# Fitting a minibinder to a bacterial integron gene cassette protein

The largely helical site on this bacterial integron gene cassette protein mixes oily side chains with polar and charged ones. Covering the oily groups can favor association, but any polar group buried along with them loses its water and needs a new partner. Our 92-residue binder has to manage both.

Target sequence: MLHNNKSKTRKHMDPIQEYVSSVMKHAKLADLPDDLRSGIQDQLTVLAYRRIGVLVVTELGEKNSGEFMQLIERNPAEMDHVAINEFLTKHIDRFDVKLQEALGSLAADFIQKLHGAVR

Starting binder: MEEILKILKDLRSSENLEKIYKEIAEIKKNFSKKTRRRLLKILMFFYFGGFGVSKENYEFVNELADDEDISEEEAVKKLAEYYDKIEEAYFS

Predicted complex (target, then binder):
Amino acid sequence: MLHNNKSKTRKHMDPIQEYVSSVMKHAKLADLPDDLRSGIQDQLTVLAYRRIGVLVVTELGEKNSGEFMQLIERNPAEMDHVAINEFLTKHIDRFDVKLQEALGSLAADFIQKLHGAVR
Amino acid sequence: MEEILKILKDLRSSENLEKIYKEIAEIKKNFSKKTRRRLLKILMFFYFGGFGVSKENYEFVNELADDEDISEEEAVKKLAEYYDKIEEAYFS
């Protein structure tokens, strides 16, 4: 039953949170006060999921979109990251590359605007 | 550090649901209305998955479009307005 305390470690099972942590580090924002840092991470998380959503609906065909819809309808309030990643990797050509490009572009957009604001 | 949050808010505004769905609907104009509605539901899942997306939101777009005999675009616009009001009420 102590495996239920693994909820404290859910962060490493969510690849988007790892991405967001990496962006915070590269932007030199990891040392901010907790409330401000959390707020920035939350916004980056929203933006990351949006970029992924756009990628997915752009790449899915009619049949695959139906199958994906069935997958996410099983628990609409809770995202099954493993099942979703497995489906998308299987059915979207070069999904890992396209995902890295979409998320890399977001990180670049954010860091570039951050540099412009400082100047 | 208000400037950082403003940058993030500006990025979110540039990728709002209505604008993005219009772009996707044009790209997918050869798909059936049913398929385009499905793509909208998938897009909403990713847009709102961590912020209280519910079965009601998916059904609201479908039911509103059917009941009002309006386009998917118009139904999406009404949903976006609904979310703006909820966000204002929740975070005010």

All structures and binding effects here are computed, not measured. Every mutation is in the binder, and each variant is compared with the reference, the best design up to that point.

## L5F and L11M

What is your call on L5F with L11M: keep, cut, or indifferent?

Prediction: Keep; modelled binding improves, and this becomes the reference.

Both lie in the binder's first helix. L5 has no consistent partner, whereas F5 reaches target L36, G39 and I40. M11 retains leucine's contacts with target L47, F110 and K113 and adds D109. Wider coverage may explain the gain, though neither mutation can claim it alone.

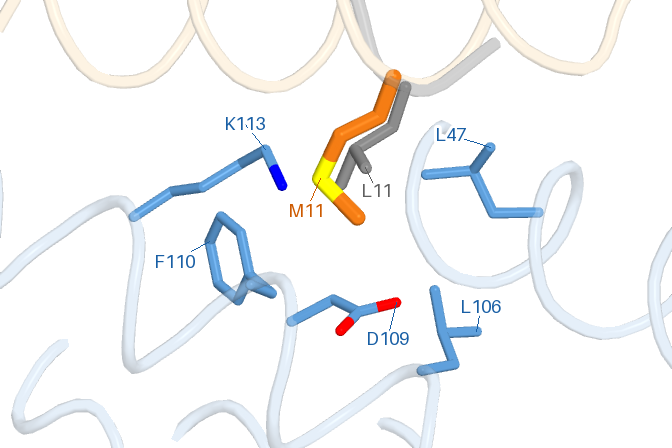
L11M near target L47, D109, F110 and K113, with the old side chain gray, the new one orange and target residues blue. Only one of the repeated predictions is pictured each time, with dashes for its possible hydrogen bonds; the description keeps to bonds found in a majority of the models.

## F45L and E87Y

Could F45L with E87Y give the binder a tighter hold?

Prediction: No, a much looser hold is expected.

In binder helix 3, F45 nestles against target I72, M79 and I84; the smaller leucine reaches only M69 and I72. In helix 5, E87Y removes a salt bridge to target R50. Poorer filling of the hydrophobic patch is a plausible cause.

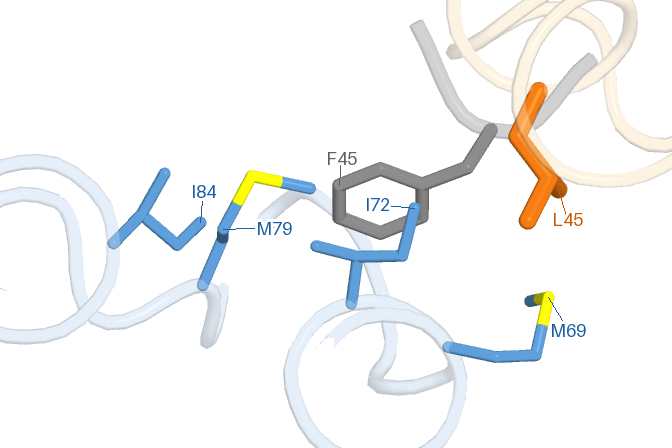
F45L beside target M69, I72, M79 and I84.

## K9E and R12V

Do K9E and R12V make a better or a worse binder?

Prediction: A worse binder, as modelled.

Binder position 9 only grazes target Q43 with either charge. V12 keeps arginine's contact with target L47 and its backbone hydrogen bond to R50, but loses the bond to Q43. Valine may be too short, although the charge reversal could also matter.

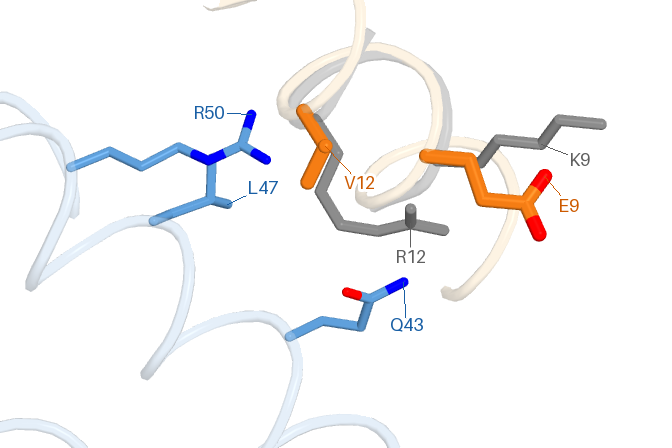
R12V and K9E with target Q43, L47 and R50.

## I7M and L39W

Imagine the reference with I7M and L39W. How would its affinity compare?

Prediction: Much higher computed affinity, making this the new reference.

M7 meets the same target residues as isoleucine: F110, K113 and L114. In helix 3, L39 touches only target V57, while tryptophan also spans E62 and S65 and hydrogen-bonds to the L60 backbone. Its broad ring is the likelier contributor, though the mutations arrive together.

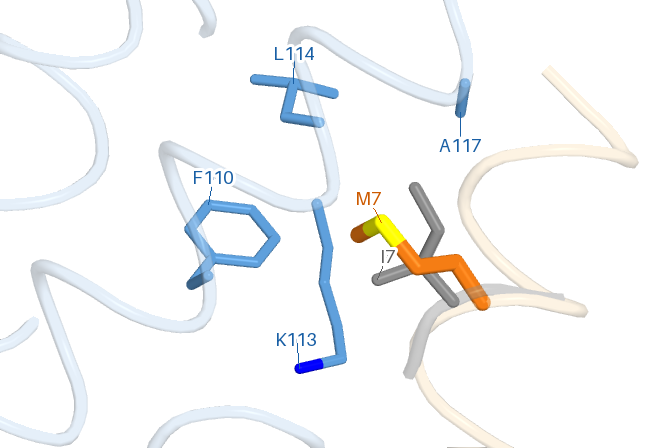
I7M among target F110, K113, L114 and A117.

## M7I and G50P

Your verdict on M7I with G50P: a help, a hindrance, or neither?

Prediction: Neither; modelled binding is similar, and the reference stands.

I7 loses target L114, while proline at the end of helix 3 settles against target T45, V46 and Y49. These effects may cancel, or both may be minor. Binder W39 also loses its hydrogen bond, suggesting that this bond is dispensable.

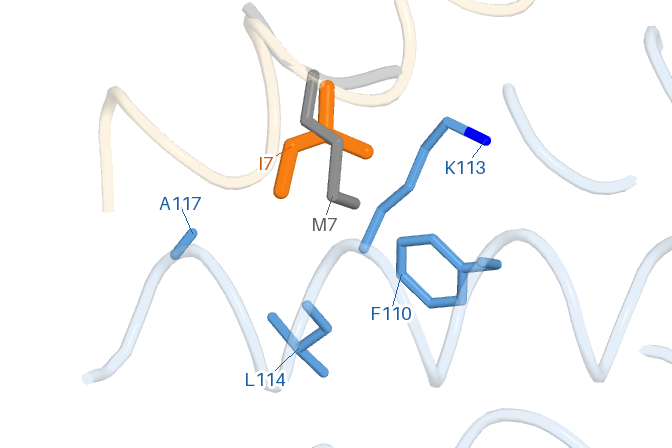
M7I with target F110, K113, L114 and A117.

## K41R and L43A

Keep, cut, or indifferent: K41R with L43A?

Prediction: Cut; computed binding worsens sharply.

R41 rests against target M69 just as lysine does. Binder L43, however, covers target G53, V54 and V57, and alanine hardly reaches V57. Glycine's missing side chain leaves room on the target helix that leucine probably fills and alanine cannot.

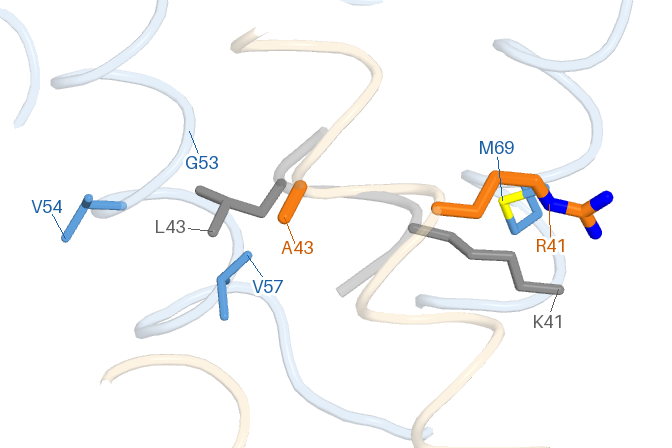
L43A and K41R near target G53, V54, V57 and M69.

## R12L and G49R

Could R12L with G49R tighten the binder's grip?

Prediction: No, the modelled grip stays similar, so neither is retained.

L12 gives up the hydrogen bond to target Q43 but lies against Q43, V46 and L47, and removes a positive charge near target R50. Binder R49 gains contact with target Y49 and M79. Unlike valine, leucine may be long enough to replace the lost bond with packing.

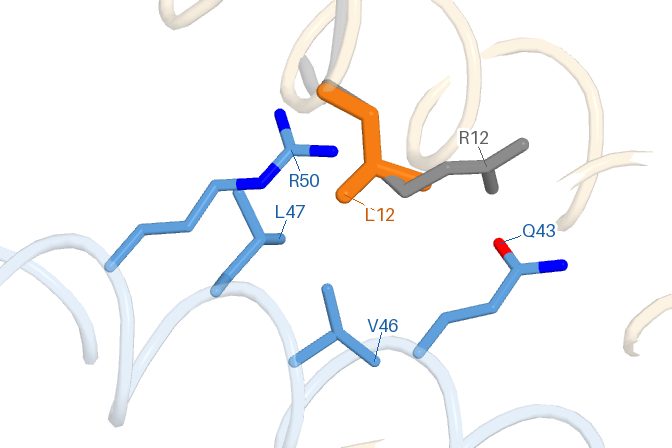
R12L beside target Q43, V46, L47 and R50.

## R38E and V53K

Would you expect R38E and V53K to yield a better or a worse binder?

Prediction: A worse one, by computation.

Binder R38 hydrogen-bonds to target S65 and the E62 backbone while lying along G66 and M69. Glutamate cannot donate those bonds, and it brings negative charge near E62, which probably hurts. Binder loop position 53 is marginal to the interface either way.

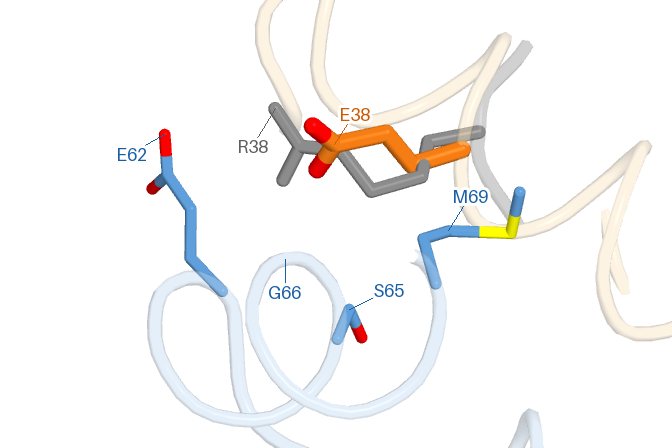
R38E with target E62, S65, G66 and M69.

## L8Q and Y90K

Picture the reference carrying L8Q and Y90K. What happens to affinity?

Prediction: Much lower expected affinity, with no reliable bound arrangement.

In the reference, binder L8 sits among target I40, Q43, L44 and F110, and Y90 leans on target D42. A polar amide would plausibly suit leucine's oily surroundings poorly, but there are no dependable new contacts to check.

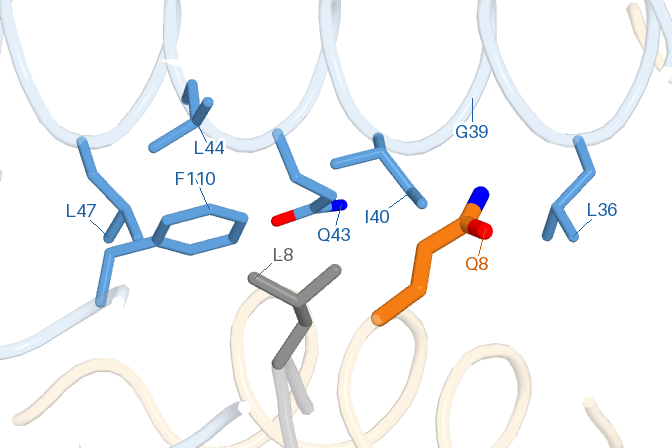
L8Q amid target I40, Q43, L44 and F110.

## F31T and E87D

Are F31T and E87D a help, a hindrance, or neither?

Prediction: Neither, really; computed binding holds level, and the reference stays.

Threonine in the binder's loop nearly loses contact with target E62, and the shorter D87 forfeits the salt bridge to target R50. Both interactions look expendable, pointing toward F45L as the earlier problem beside E87Y.

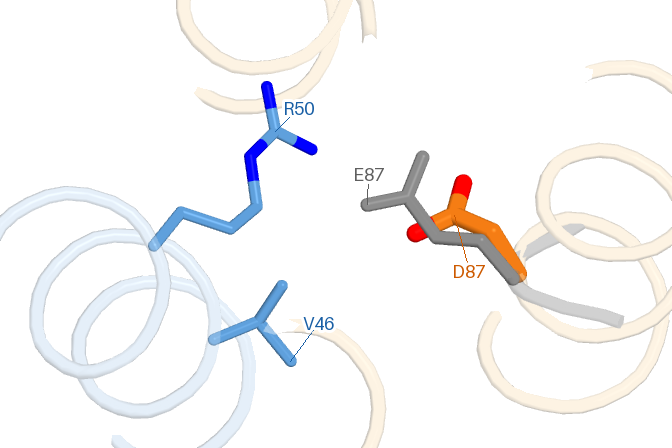
E87D near target V46 and R50.

## F5L and Y83I

What is your call on F5L with Y83I?

Prediction: Cut; modelled binding worsens.

L5 retains target L36 but loses G39 and I40. In helix 5, Y83 both lies against target R50 and hydrogen-bonds to it; isoleucine has no hydroxyl and scarcely reaches it. That loss may matter, though the pairing leaves the blame open.

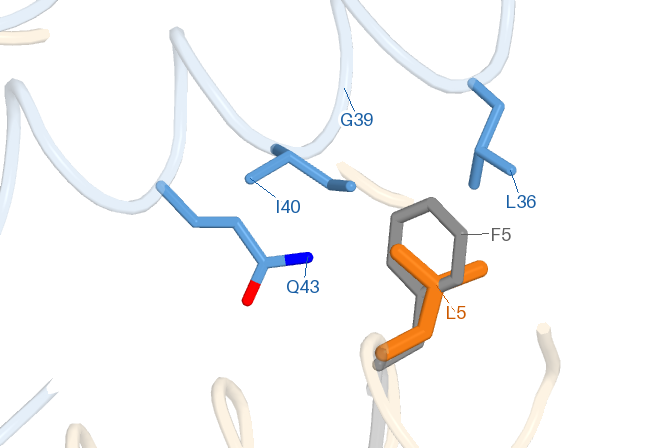
F5L with target L36, G39, I40 and Q43.

## M11I and K28V

Could M11I with K28V secure a tighter hold?

Prediction: No, a far looser hold is expected, and the complex cannot be modelled convincingly.

Branched isoleucine may fit badly where flexible M11 threads between target L47, F110 and K113. In helix 2, valine cannot reproduce K28's hydrogen bond to the target V57 backbone. Either could be responsible.

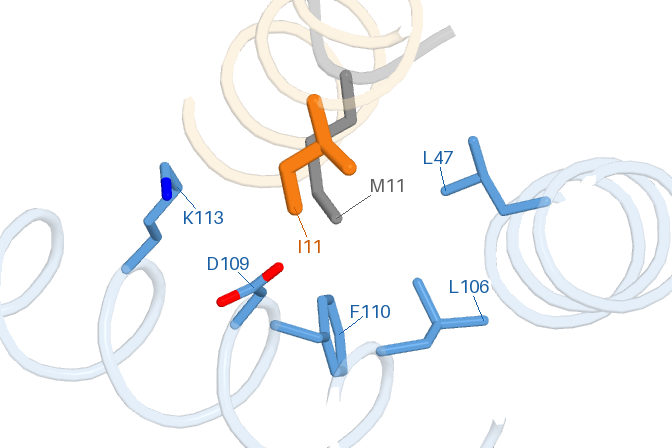
M11I among target L47, D109, F110 and K113.

## F45Y and Y47D

Better binder or worse, with F45Y and Y47D?

Prediction: Much worse, as modelled.

Y45 keeps phenylalanine's partners, target I72, M79 and I84, but brings a hydroxyl to that oily patch. D47 swaps ring contact with target R50 for a salt bridge. Stripping water from these polar groups may cost more than the new bridge repays.

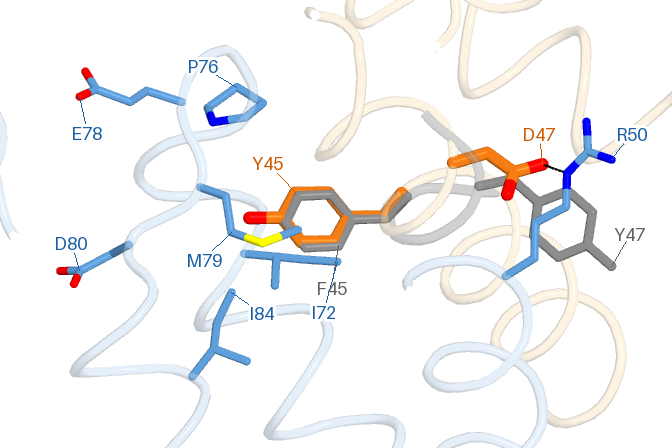
F45Y and Y47D with target R50, I72, M79 and I84.

## L8F and K28E

Imagine adding L8F and K28E to the reference. How would affinity compare?

Prediction: Far lower computed affinity, without a trustworthy binding mode.

Phenylalanine may crowd the space leucine occupies between target I40, L44 and F110. Glutamate cannot donate lysine's hydrogen bond to the target V57 backbone. Both binder positions have appeared in earlier setbacks, but never alone.

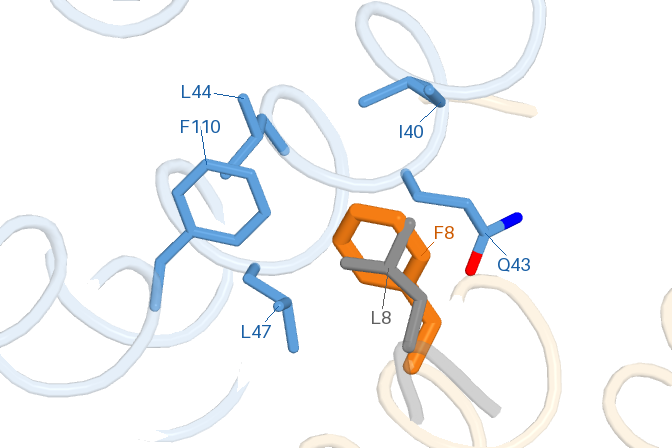
L8F beside target I40, Q43, L44 and F110.

## R38I and I42L

Your verdict on R38I with I42L: help, hindrance, or neither?

Prediction: A hindrance to modelled binding.

I38 keeps only its contact with target S65 and forms no hydrogen bonds. L42 retains target S65, F68 and M69 but loses V57. Arginine's reach and isoleucine's shape may both matter along helix 3.

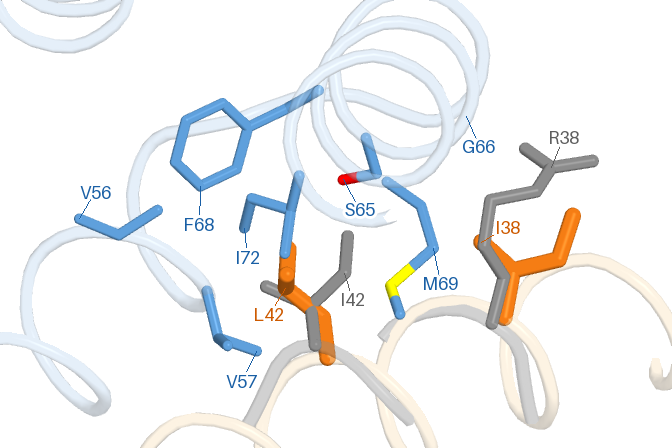
I42L and R38I near target V57, S65, F68 and M69.

## M1Y and I42F

Would you keep M1Y with I42F, cut them, or be indifferent?

Prediction: Cut; expected binding worsens greatly, and no credible placement emerges.

Binder M1 touches target L32 from the chain's tip, whereas I42 is surrounded by target V57, S65, F68 and M69. Crowding by phenylalanine seems the likelier fault, but remains an inference.

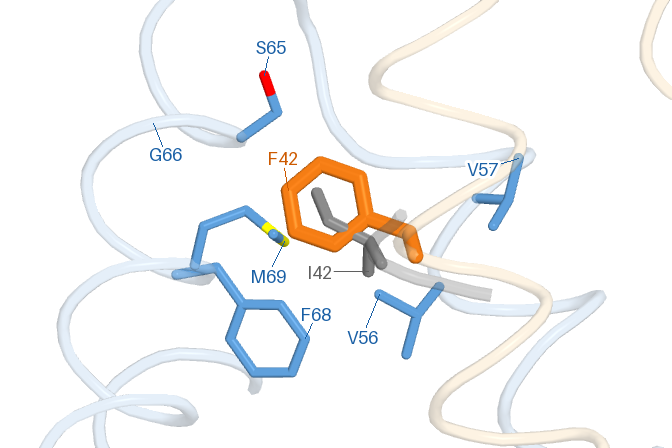
I42F amid target V57, S65, F68 and M69.

## F5N and Y90K

Could F5N with Y90K strengthen the hold?

Prediction: No, the computed hold stays similar; the reference is unchanged.

N5 leaves target L36, G39 and I40, while K90 still contacts target D42. Tolerance of Y90K here implicates L8Q in their shared setback. The ring at position 5 also looks optional, shifting suspicion from F5L toward Y83I, unless K90 compensates here.

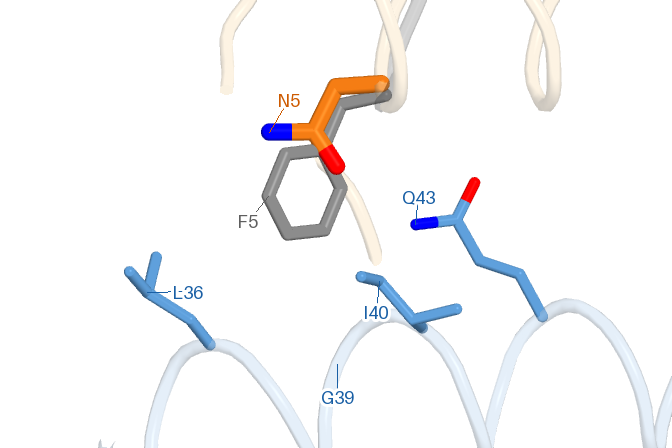
F5N with target L36, G39, I40 and Q43.

## R38L and Y83P

Do R38L and Y83P improve the binder or worsen it?

Prediction: They make a much worse binder in the model.

L38 touches target S65 and M69 but lacks arginine's hydrogen bonds. P83 abandons target R50 and may also distort helix 5, since proline cannot donate a backbone hydrogen bond.

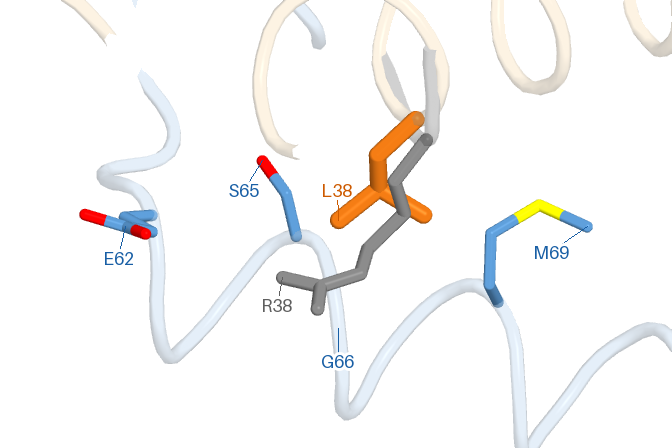
R38L beside target E62, S65, G66 and M69.

## I42V and L43Y

Suppose a variant differs only by I42V and L43Y. How does its affinity compare?

Prediction: Much lower modelled affinity than the reference.

The smaller V42 loses target V57 and S65. The larger Y43 keeps G53 but loses V54 and V57. Together with L43A, this suggests that fit matters more than bulk.

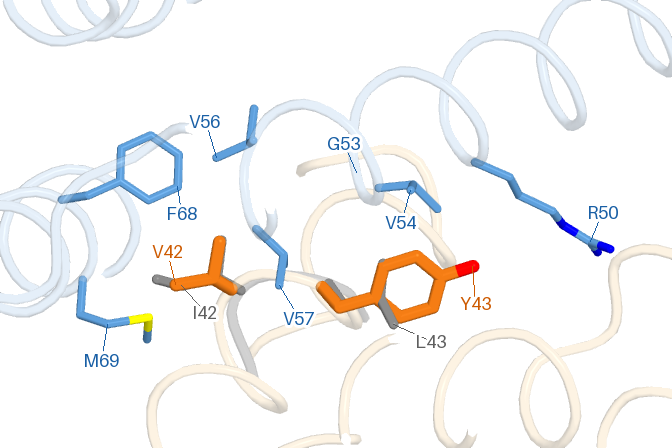
I42V and L43Y with target G53, V54, V57, F68 and M69.

## What this target wants

The best design carries L5F, I7M, L11M and L39W. It is predicted to bind far better than the start, with a confidently modelled interface.

Final binder: MEEIFKMLKDMRSSENLEKIYKEIAEIKKNFSKKTRRRWLKILMFFYFGGFGVSKENYEFVNELADDEDISEEEAVKKLAEYYDKIEEAYFS

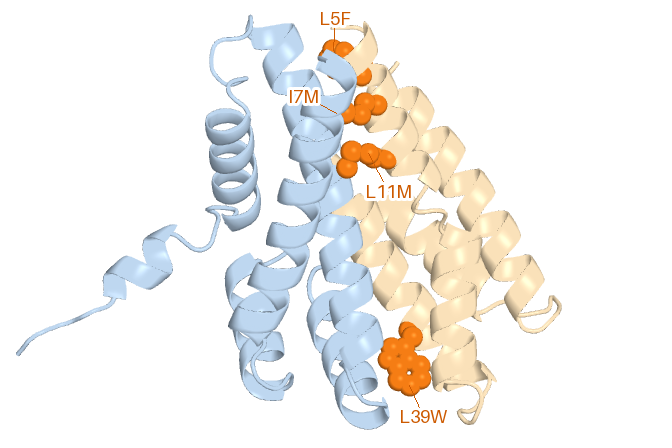
The final complex, with the target pale blue, the binder pale orange and the side chains that differ from the start as orange spheres.

Because mutations come in pairs, these preferences are inferences. In binder helix 1, the predictions favor L8 and flexible M11 against the hydrophobic surface around target I40, L44, L47 and F110. In helix 3, they favor broad W39, closely fitting I42 and L43 around target V57, and F45 against target I72, M79 and I84.

They also favor retaining the hydrogen-bond donors K28 for the target V57 backbone and R38 for target E62 and S65, with binder Y47 and Y83 beside target R50. Binder positions 5, 7, 31, 87 and 90 appear more forgiving.

The predictions argue against polar groups in the oily patches, resizing binder residues 8, 42 and 43, and assuming that a new salt bridge will repay lost packing.